The surface this nanobody covers is made of two helices and the loops beside them. One helix lies near the start of the target chain and the other near its end, and hydrophobic side chains sit among charged ones across the patch. The target is a cytochrome c domain-containing protein from a Nitrospirota bacterium. Every structure here is a prediction, and every binding outcome is computed from those structures rather than measured.

Target sequence: MKKLMFGLVLMLCFSFTASADDVKNGEAIFHKKCKACHRLTDGTKVGPGLLGVTKRRSMEWLHRWLQNPKGMIKSGDPIAVALKKKYKKTMRKLKEMQTEQNRKDIIAFLKQNDSAL

Starting nanobody: QVQLQESGGGLVQAGGSLRLSCAASGTSVEDNKVGWYRQAPGKERELVASIIGERYTNYADSVKGRFTISRDNAKNTVYLQMNSLKPEDTAVYYCAVARLGVVRPSPRYPYWGQGTQVTVSS

Computed backbone of the complex, before any changes:
Amino acid sequence: MKKLMFGLVLMLCFSFTASADDVKNGEAIFHKKCKACHRLTDGTKVGPGLLGVTKRRSMEWLHRWLQNPKGMIKSGDPIAVALKKKYKKTMRKLKEMQTEQNRKDIIAFLKQNDSAL
Amino acid sequence: QVQLQESGGGLVQAGGSLRLSCAASGTSVEDNKVGWYRQAPGKERELVASIIGERYTNYADSVKGRFTISRDNAKNTVYLQMNSLKPEDTAVYYCAVARLGVVRPSPRYPYWGQGTQVTVSS
Repeated sequence: MKKLMFGLVLMLCFSFTASADDVKNGEAIFHKKCKACHRLTDGTKVGPGLLGVTKRRSMEWLHRWLQNPKGMIKSGDPIAVALKKKYKKTMRKLKEMQTEQNRKDIIAFLKQNDSAL
Repeated sequence: QVQLQESGGGLVQAGGSLRLSCAASGTSVEDNKVGWYRQAPGKERELVASIIGERYTNYADSVKGRFTISRDNAKNTVYLQMNSLKPEDTAVYYCAVARLGVVRPSPRYPYWGQGTQVTVSS
């Protein structure tokens, strides 16, 4: 009887916590993996500047793109194909971007960057 | 270390023009948000104009159509062209830089210059 009641309380405590997006983790991923190719302004480096990107692209598009850029180009996505044609490089498929929470965190960081507008 | 040096202030008659310069070192004006602020005696410091990247500018309503912010990336310098000056524009003008993409800790953002005096006589 006491063990069942204790187990129920623990499950309820864990069930009430929701993960918040971690902008700090997003910042860390950006500096380690993205900064070499992307500015946080609208200016081009190796790839496009990222200022405004969360206003230009849907959340679903960003998740797909971060997860598998080459796959999106092969699928014929108009935006992905245009990016390949313009910049002549394909973004790498990053291990960090295979986790949904990491994609949410980098997108949250980019949203914060877009609030500078 | 980030350093911002304003220049181009001075005394001018109403209706005149001045061009302020903000030369930056230790940070890139191309990669960050840069603003001009002003503070008149007895008043709080207020945003005058700001620029981010290639095409994003913003202006206080009181200066729209008279002031133009611009940037020269090769000189790492931001300008404020001030036309049709009024006595109400009399203030110390400050350049400020806010770094993009910094979440924490950020107790000293934006960075500030020492200021340049603009005095508009009637």

Numbering runs sequentially along each chain, with no antibody scheme. At the start, the binder's D31 in CDR1 forms a salt bridge with target R39, and its K33 hydrogen bonds to the backbone of target A116. CDR2 lies against the target's D42, L51, A116 and L117, while CDR3 reaches its L40, V23 and E27. Each round changes the parent, the best design so far, and is compared with it.

## Round 1: Serine and tryptophan

On this prediction, D31S+V103W would make binding weaker. Serine cannot keep the salt bridge to target R39 and only grazes T41. The bulky tryptophan rests on target V23 and K24 but gives up valine's packing and backbone hydrogen bond with E27. Binder L100 also loses target L40. The starting design remains the parent.

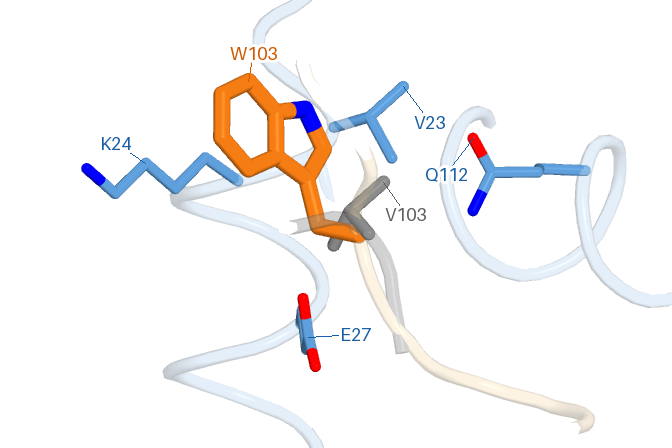
V103W beside target V23, K24 and E27, with the old side chain gray, the new one orange and target residues blue. The close-ups each come from a single predicted structure, whose polar contacts are dashed; the text goes by what most predictions agree on, which may be fewer bonds.

## Round 2: Arginines in CDR2

If we introduce E54R+Y56R, we can expect much looser binding. Binder E54 sits near the like charge of target D42, so arginine looks attractive there. But Y56 lies against target D42, L51 and L117, and a charged group may suit those leucines poorly. The variant has no reliable placement on the target, so neither idea can be checked.

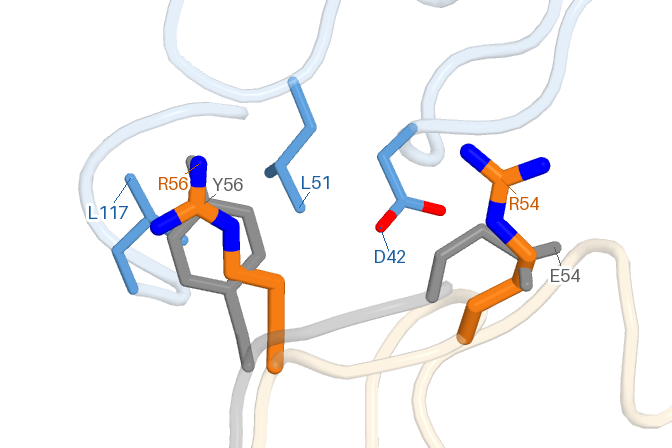
E54R and Y56R with target D42, L51 and L117.

## Round 3: Proline and leucine

It would seem that E30P+G101L leaves predicted affinity far lower, and no dependable complex emerges. In the parent, E30 brushes target R39 and T41, while G101 passes close to target E27, H31, L40, F109 and N113. Leucine may not fit that enclosed spot, though proline could also distort CDR1.

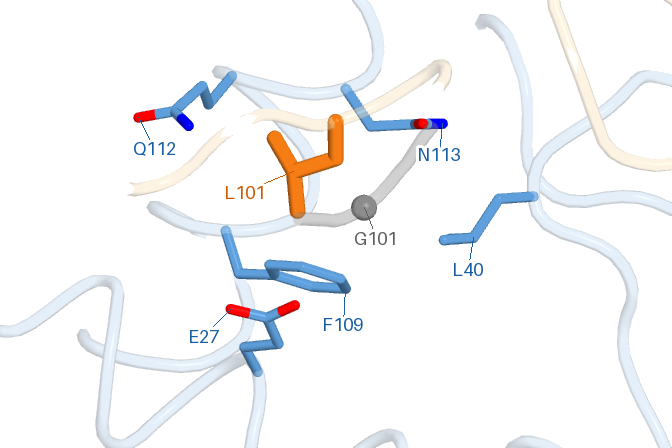
G101L among target E27, L40, F109 and N113.

## Round 4: Leucine and valine

With G53L+L100V, the binder is predicted to hold the target far less firmly, with no clear docking position. The parent's G53 skims target T41 and D42, where a side chain might crowd the loop. Valine is shorter than L100 and may fall short of target L40. Either could be responsible.

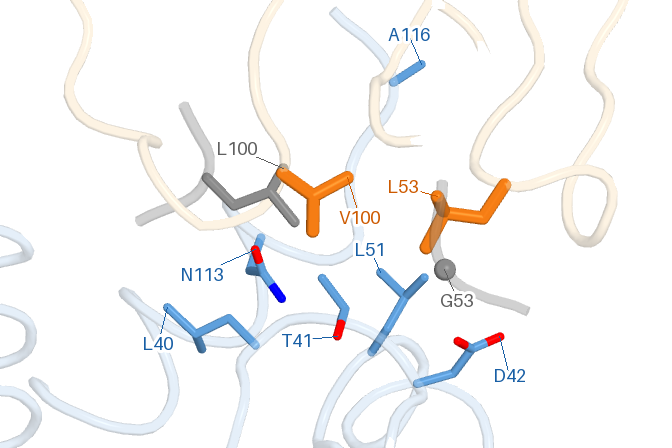
G53L and L100V near target L40, T41 and D42.

## Round 5: Neighbors in CDR1

The predicted consequence of E30N+D31P is weakened binding. Neither new residue keeps hold of the target, and the salt bridge to its R39 disappears. The binder shifts, bringing its K33 and Y37 onto target L117. That apparently fails to make up for the lost bridge, the K33 and I52 contacts with target A116, and E54's backbone bond to target D42.

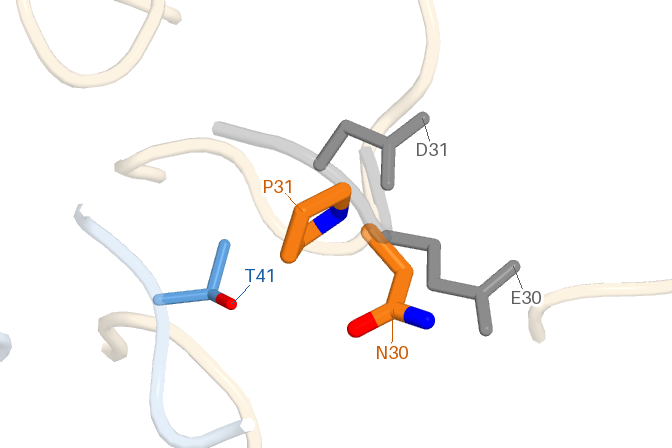
E30N and D31P near target T41, with the old binder laid onto the new pose.

## Round 6: Aspartate and arginine

On this prediction, E30D+Y56R would make binding much weaker, and the binder's position becomes uncertain. E30D merely shortens an acid at the rim of the interface. That points suspicion at Y56R, shared with round 2, which removes the ring lying on target L51 and L117. Neither round tests it alone, however.

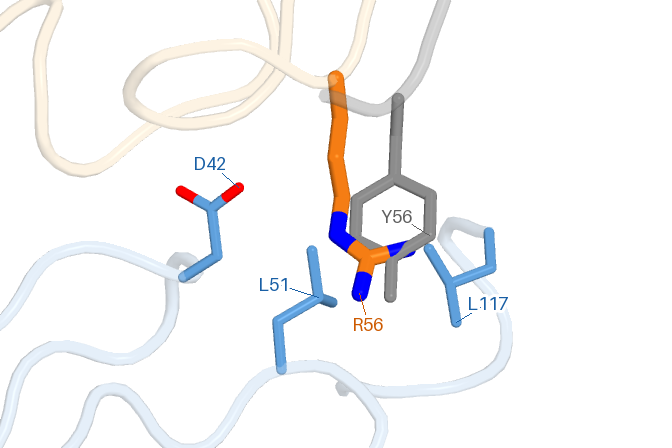
Y56R beside target D42, L51 and L117.

## Round 7: Serines in CDR2

If we introduce G53S+Y56S, the modelled result is much looser binding, without a trustworthy pose. Serine at 56 offers little hydrophobic surface to target L51 and L117. At 53, even a small side chain may limit how the backbone turns past target T41 and D42.

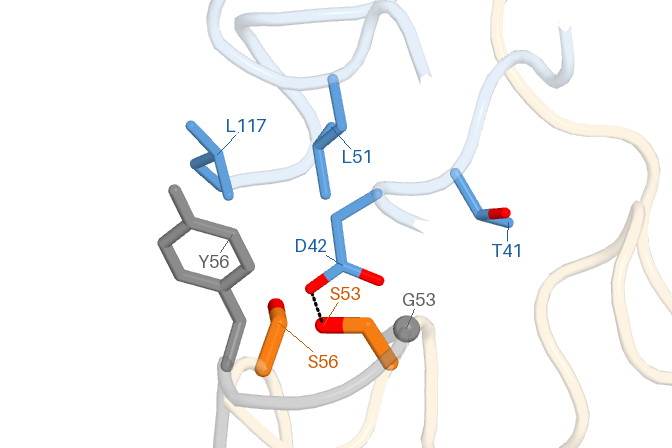
G53S and Y56S with target T41, D42, L51 and L117.

## Round 8: The arginines of CDR3

It would seem that R99E+R104N leaves predicted affinity higher. Neither arginine has a lasting contact with the target. E99 has none either, and N104 only brushes target K24. Elsewhere, binder V103 gains packing against target F109, and E54 no longer crowds the charge of target D42.

Shedding positive charge may help against a lysine-rich target, or CDR3 may simply settle better. Both changes carry forward into the new parent.

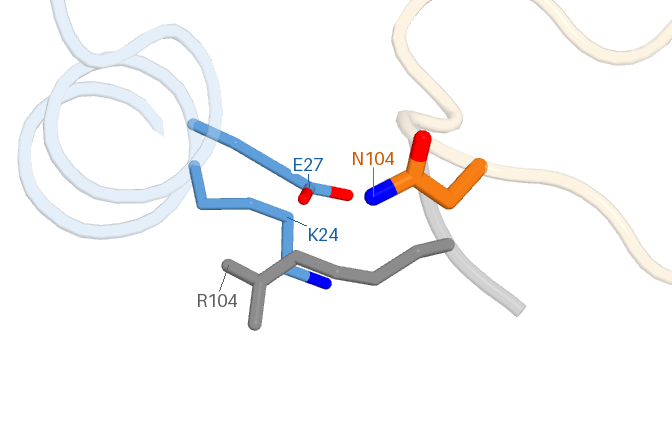
R104N near target K24 and E27.

## Round 9: CDR2 and the middle of CDR3

With G53S+L100T+G101E+V103I, the binder is expected to hold the target far less firmly, and it finds no convincing position. Threonine removes hydrophobic bulk from target L40 and T41, glutamate puts an acid near target E27, and isoleucine enlarges a valine already nestled against the helices. With G53S present too, the cause stays open.

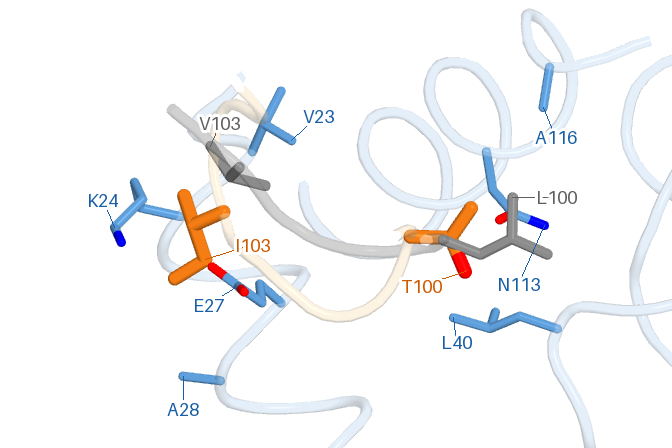
L100T and V103I near target L40, V23 and E27, with the variant laid onto the earlier design's pose.

## Round 10: Tryptophan and aspartate

The predicted consequence of Y56W+V103D is greatly weakened binding, with no reliable complex to inspect. The parent's V103 sits against target V23, K24, E27 and F109, so aspartate would bring a charge beside both greasy side chains and another acid. Tryptophan may also be too large for the spot by target L51 and L117.

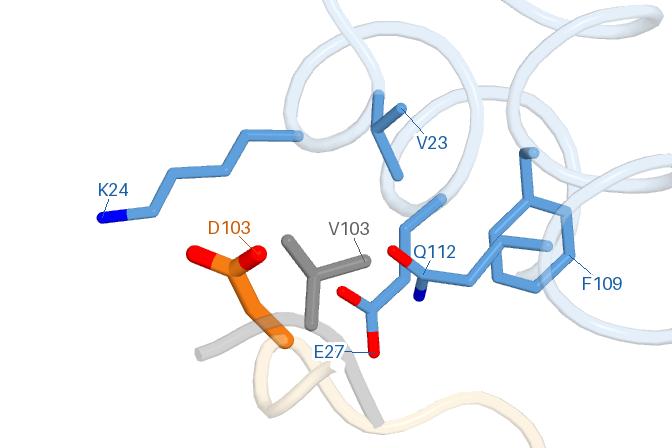
V103D among target V23, K24, E27 and F109.

## Round 11: Threonine and phenylalanine

On this prediction, S28T+E54F would make binding weaker. Position 28 stays clear of the target. F54 keeps the backbone hydrogen bond to target D42 and the contact with G43, and adds packing against D42 itself. These contacts do not explain the drop.

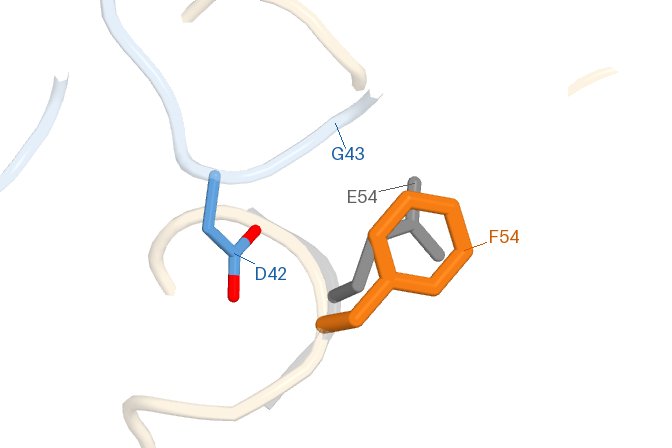
E54F beside target D42 and G43.

## Round 12: All three CDRs

If we introduce E30W+G53N+V102R+V103F, we can expect much looser binding, and no placement is credible. Every change adds bulk near the target. In the parent, V102 bonds through its backbone to target Q112 and V103 fits against the helices, so arginine and phenylalanine might dislodge that stretch. The changes beside target T41 could do harm as well.

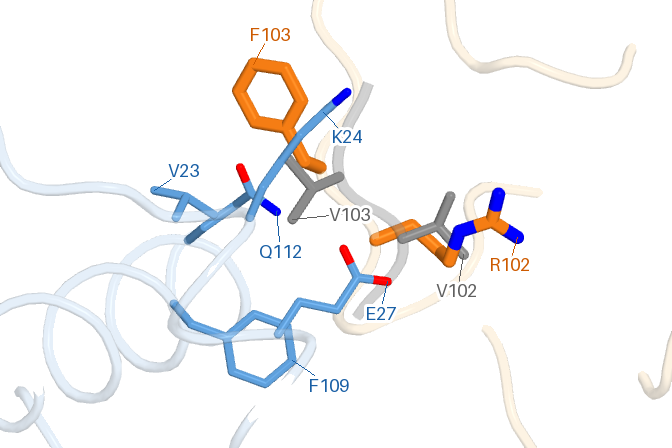
V102R and V103F near target V23, E27, F109 and Q112.

## Round 13: A pair of glutamines

It would seem that Y56Q+V103Q leaves predicted affinity lower. Q56 still reaches target L51 and L117 but loses D42. Q103 trades valine's close fit with target V23, K24, E27 and F109 for glancing contacts with K24, E27 and Q112. A long polar side chain is probably a poor substitute there.

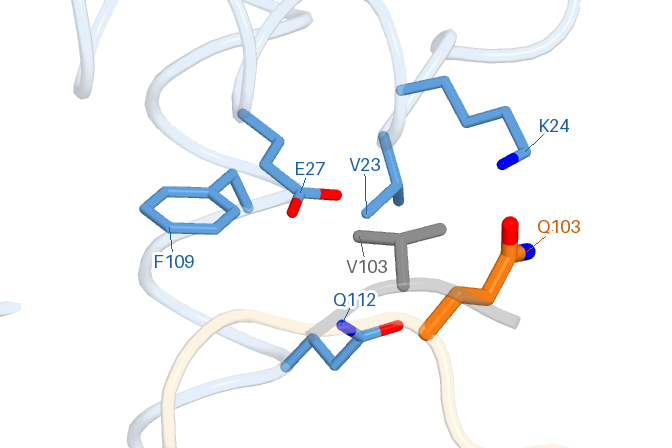
V103Q with target V23, K24, E27, F109 and Q112.

## Round 14: Threonine and methionine

With I52T+L100M, the binder is predicted to hold the target less firmly. I52 covers target L51, A116 and L117, whereas the smaller, polar threonine only skims D42 and L51. Methionine keeps target L40 and stretches to L51 and A116, and binder E30 gains contacts with target R39 and T41. Those gains apparently do not cover the loss of isoleucine's packing and of binder V103's contact with target F109.

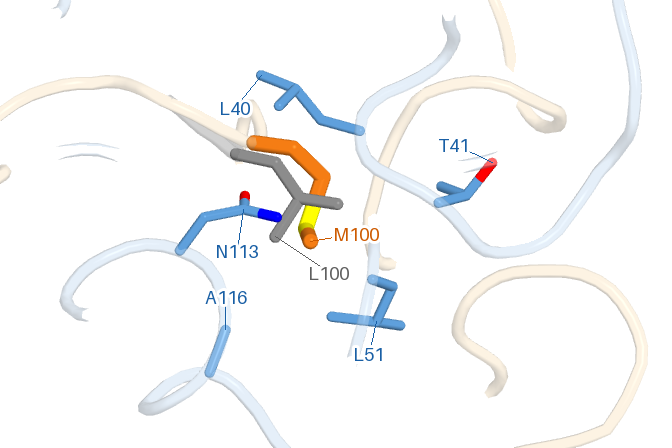
L100M among target L40, L51 and A116.

## Round 15: CDR2 and the flanks of CDR3

The predicted consequence of Y56V+T57I+A98R+R108G is strengthened binding. Where alanine made no lasting contact, R98 hydrogen bonds to target S115 and lies against A116. V56 keeps only target D42 from tyrosine's contacts, and positions 57 and 108 stay off the surface. Binder I52 gains target T41 and N104 forms hydrogen bonds with target Q112, although V103 loses target F109.

Arginine's reach to the last helix is a plausible source of the gain, but it is not isolated here. All four changes enter the parent.

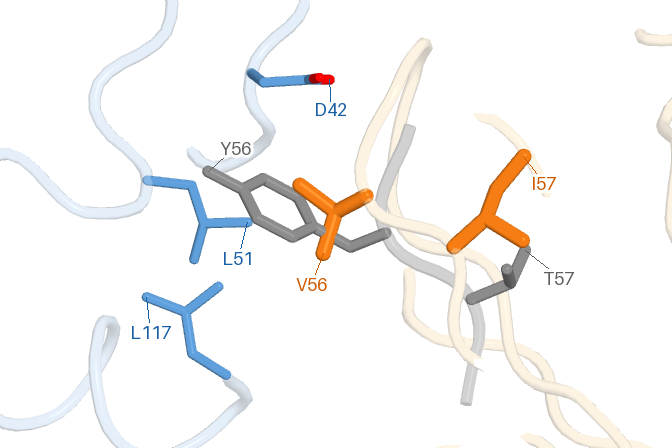
Y56V and T57I near target D42, L51 and L117.

## Round 16: Threonine and lysine

On this prediction, D31T+I52K would make binding much weaker, leaving no dependable pose. Threonine cannot form a salt bridge with target R39. Lysine puts a charge where isoleucine lies against target T41, L51 and A116, a largely nonpolar spot that is unlikely to welcome it.

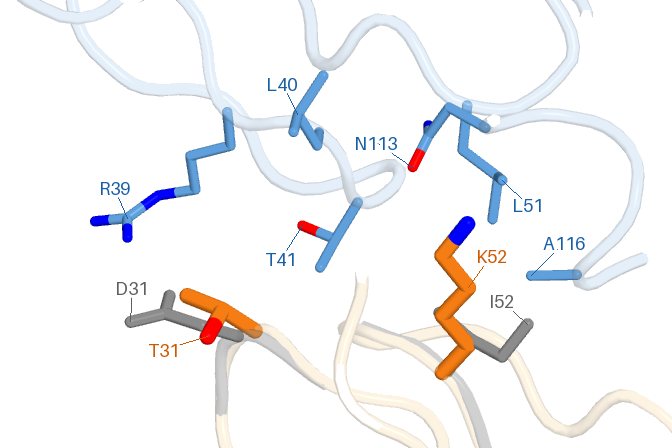
D31T and I52K near target R39, L51 and A116, with the variant laid onto the earlier design's pose.

## Round 17: The prolines of CDR3

If we introduce P107G+P110D, the modelled result is tighter binding. Neither position engages the target before or after. Yet binder R98 gains a hydrogen bond to the backbone of target Q112, G101 bonds through its backbone to target H31, and V56 reaches target L51. Binder N104 loses its side-chain bond to Q112.

Removing the rigid prolines may let CDR3 settle more closely, and the added negative charge could contribute. This variant becomes the parent.

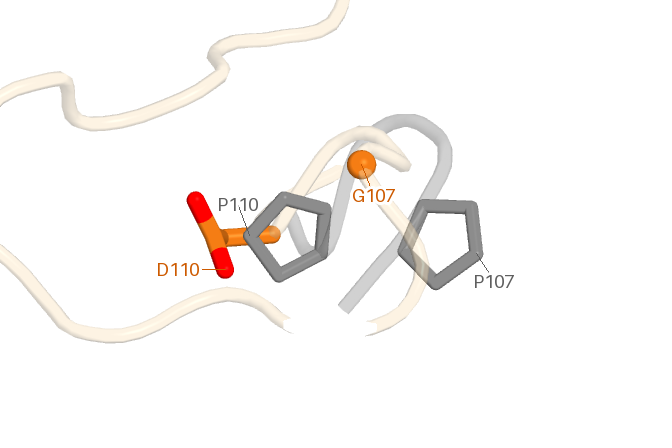
P107G and P110D, with the old binder laid onto the new pose and no target residue close enough to draw.

## Round 18: Paired changes in CDR2 and CDR3

It would seem that E54R+V56Y+V103S+N104R leaves predicted affinity far lower. Both arginines keep their positions' backbone bonds, to target D42 and Q112, without adding a salt bridge. Y56 covers target D42, L51 and L117, and S103 swaps much of valine's packing for hydrogen bonds to target V23 and E27.

Binder I52 loses target T41, and R98 loses its bond to target Q112. Lost packing and extra positive charge may matter, but the contacts only partly explain so large a drop.

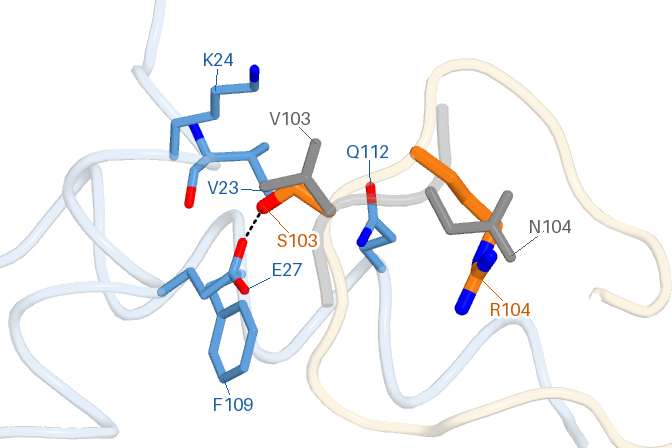
V103S and N104R near target V23, K24, E27 and Q112.

## Round 19: Alanine and tyrosine

With R98A+N104Y, the binder is expected to hold the target far less firmly. Alanine gives up arginine's hydrogen bonds to target Q112 and S115 and its contact with A116. Tyrosine only grazes Q112, losing the backbone bond, and binder V56 slips off target L51. Both changes loosen the grip on the last helix, so the loss cannot be assigned to R98A alone.

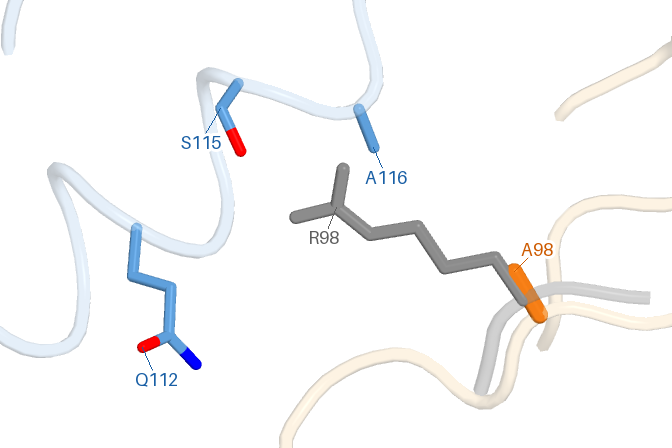
R98A beside target Q112, S115 and A116.

## What the target wants

The best design comes from round 17 and carries Y56V+T57I+A98R+R99E+R104N+P107G+R108G+P110D. It is predicted to bind far better than the start, with a confidently modelled interface.

Final nanobody: QVQLQESGGGLVQAGGSLRLSCAASGTSVEDNKVGWYRQAPGKERELVASIIGERVINYADSVKGRFTISRDNAKNTVYLQMNSLKPEDTAVYYCAVRELGVVNPSGGYDYWGQGTQVTVSS

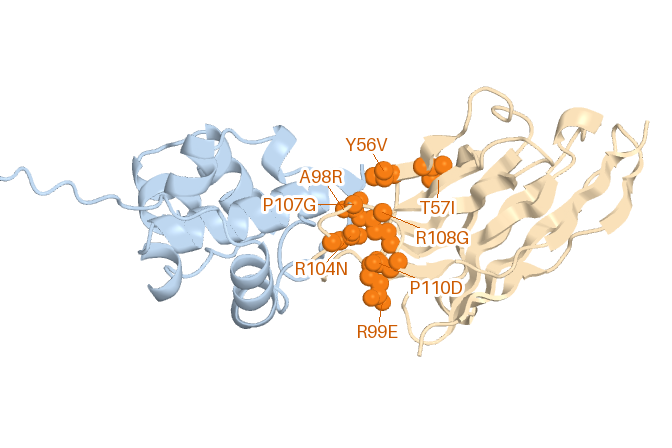
The final complex, with the target pale blue, the binder pale orange and side chains that differ from the start as orange spheres.

The predictions favor an acid at binder position 31 to meet target R39, and K33 to bond with the backbone of target A116. They favor moderately sized hydrophobic side chains in the middle of the interface: I52 against target L51 and A116, V56 against L51 and L117, L100 against L40, and V103 against V23, K24 and E27. Tyrosine also fits at 56.

Around this packing, the favored design has a long hydrogen bond donor, R98, reaching target Q112 and S115. Binder backbone supplies the other bonds, from positions 54 and 55 to target D42, from 101 to H31, and from 102 and 104 to Q112. The rest of CDR3 seems to do better with less positive charge and without the prolines at 107 and 110.

Since changes always come in groups, the cautions are inferences too. The predictions argue against replacing the glycines at 53 and 101, removing the acid at 31, placing arginine at 54 or 56, making 52 polar, or exchanging the compact valine at 103 for anything bulky, polar or charged.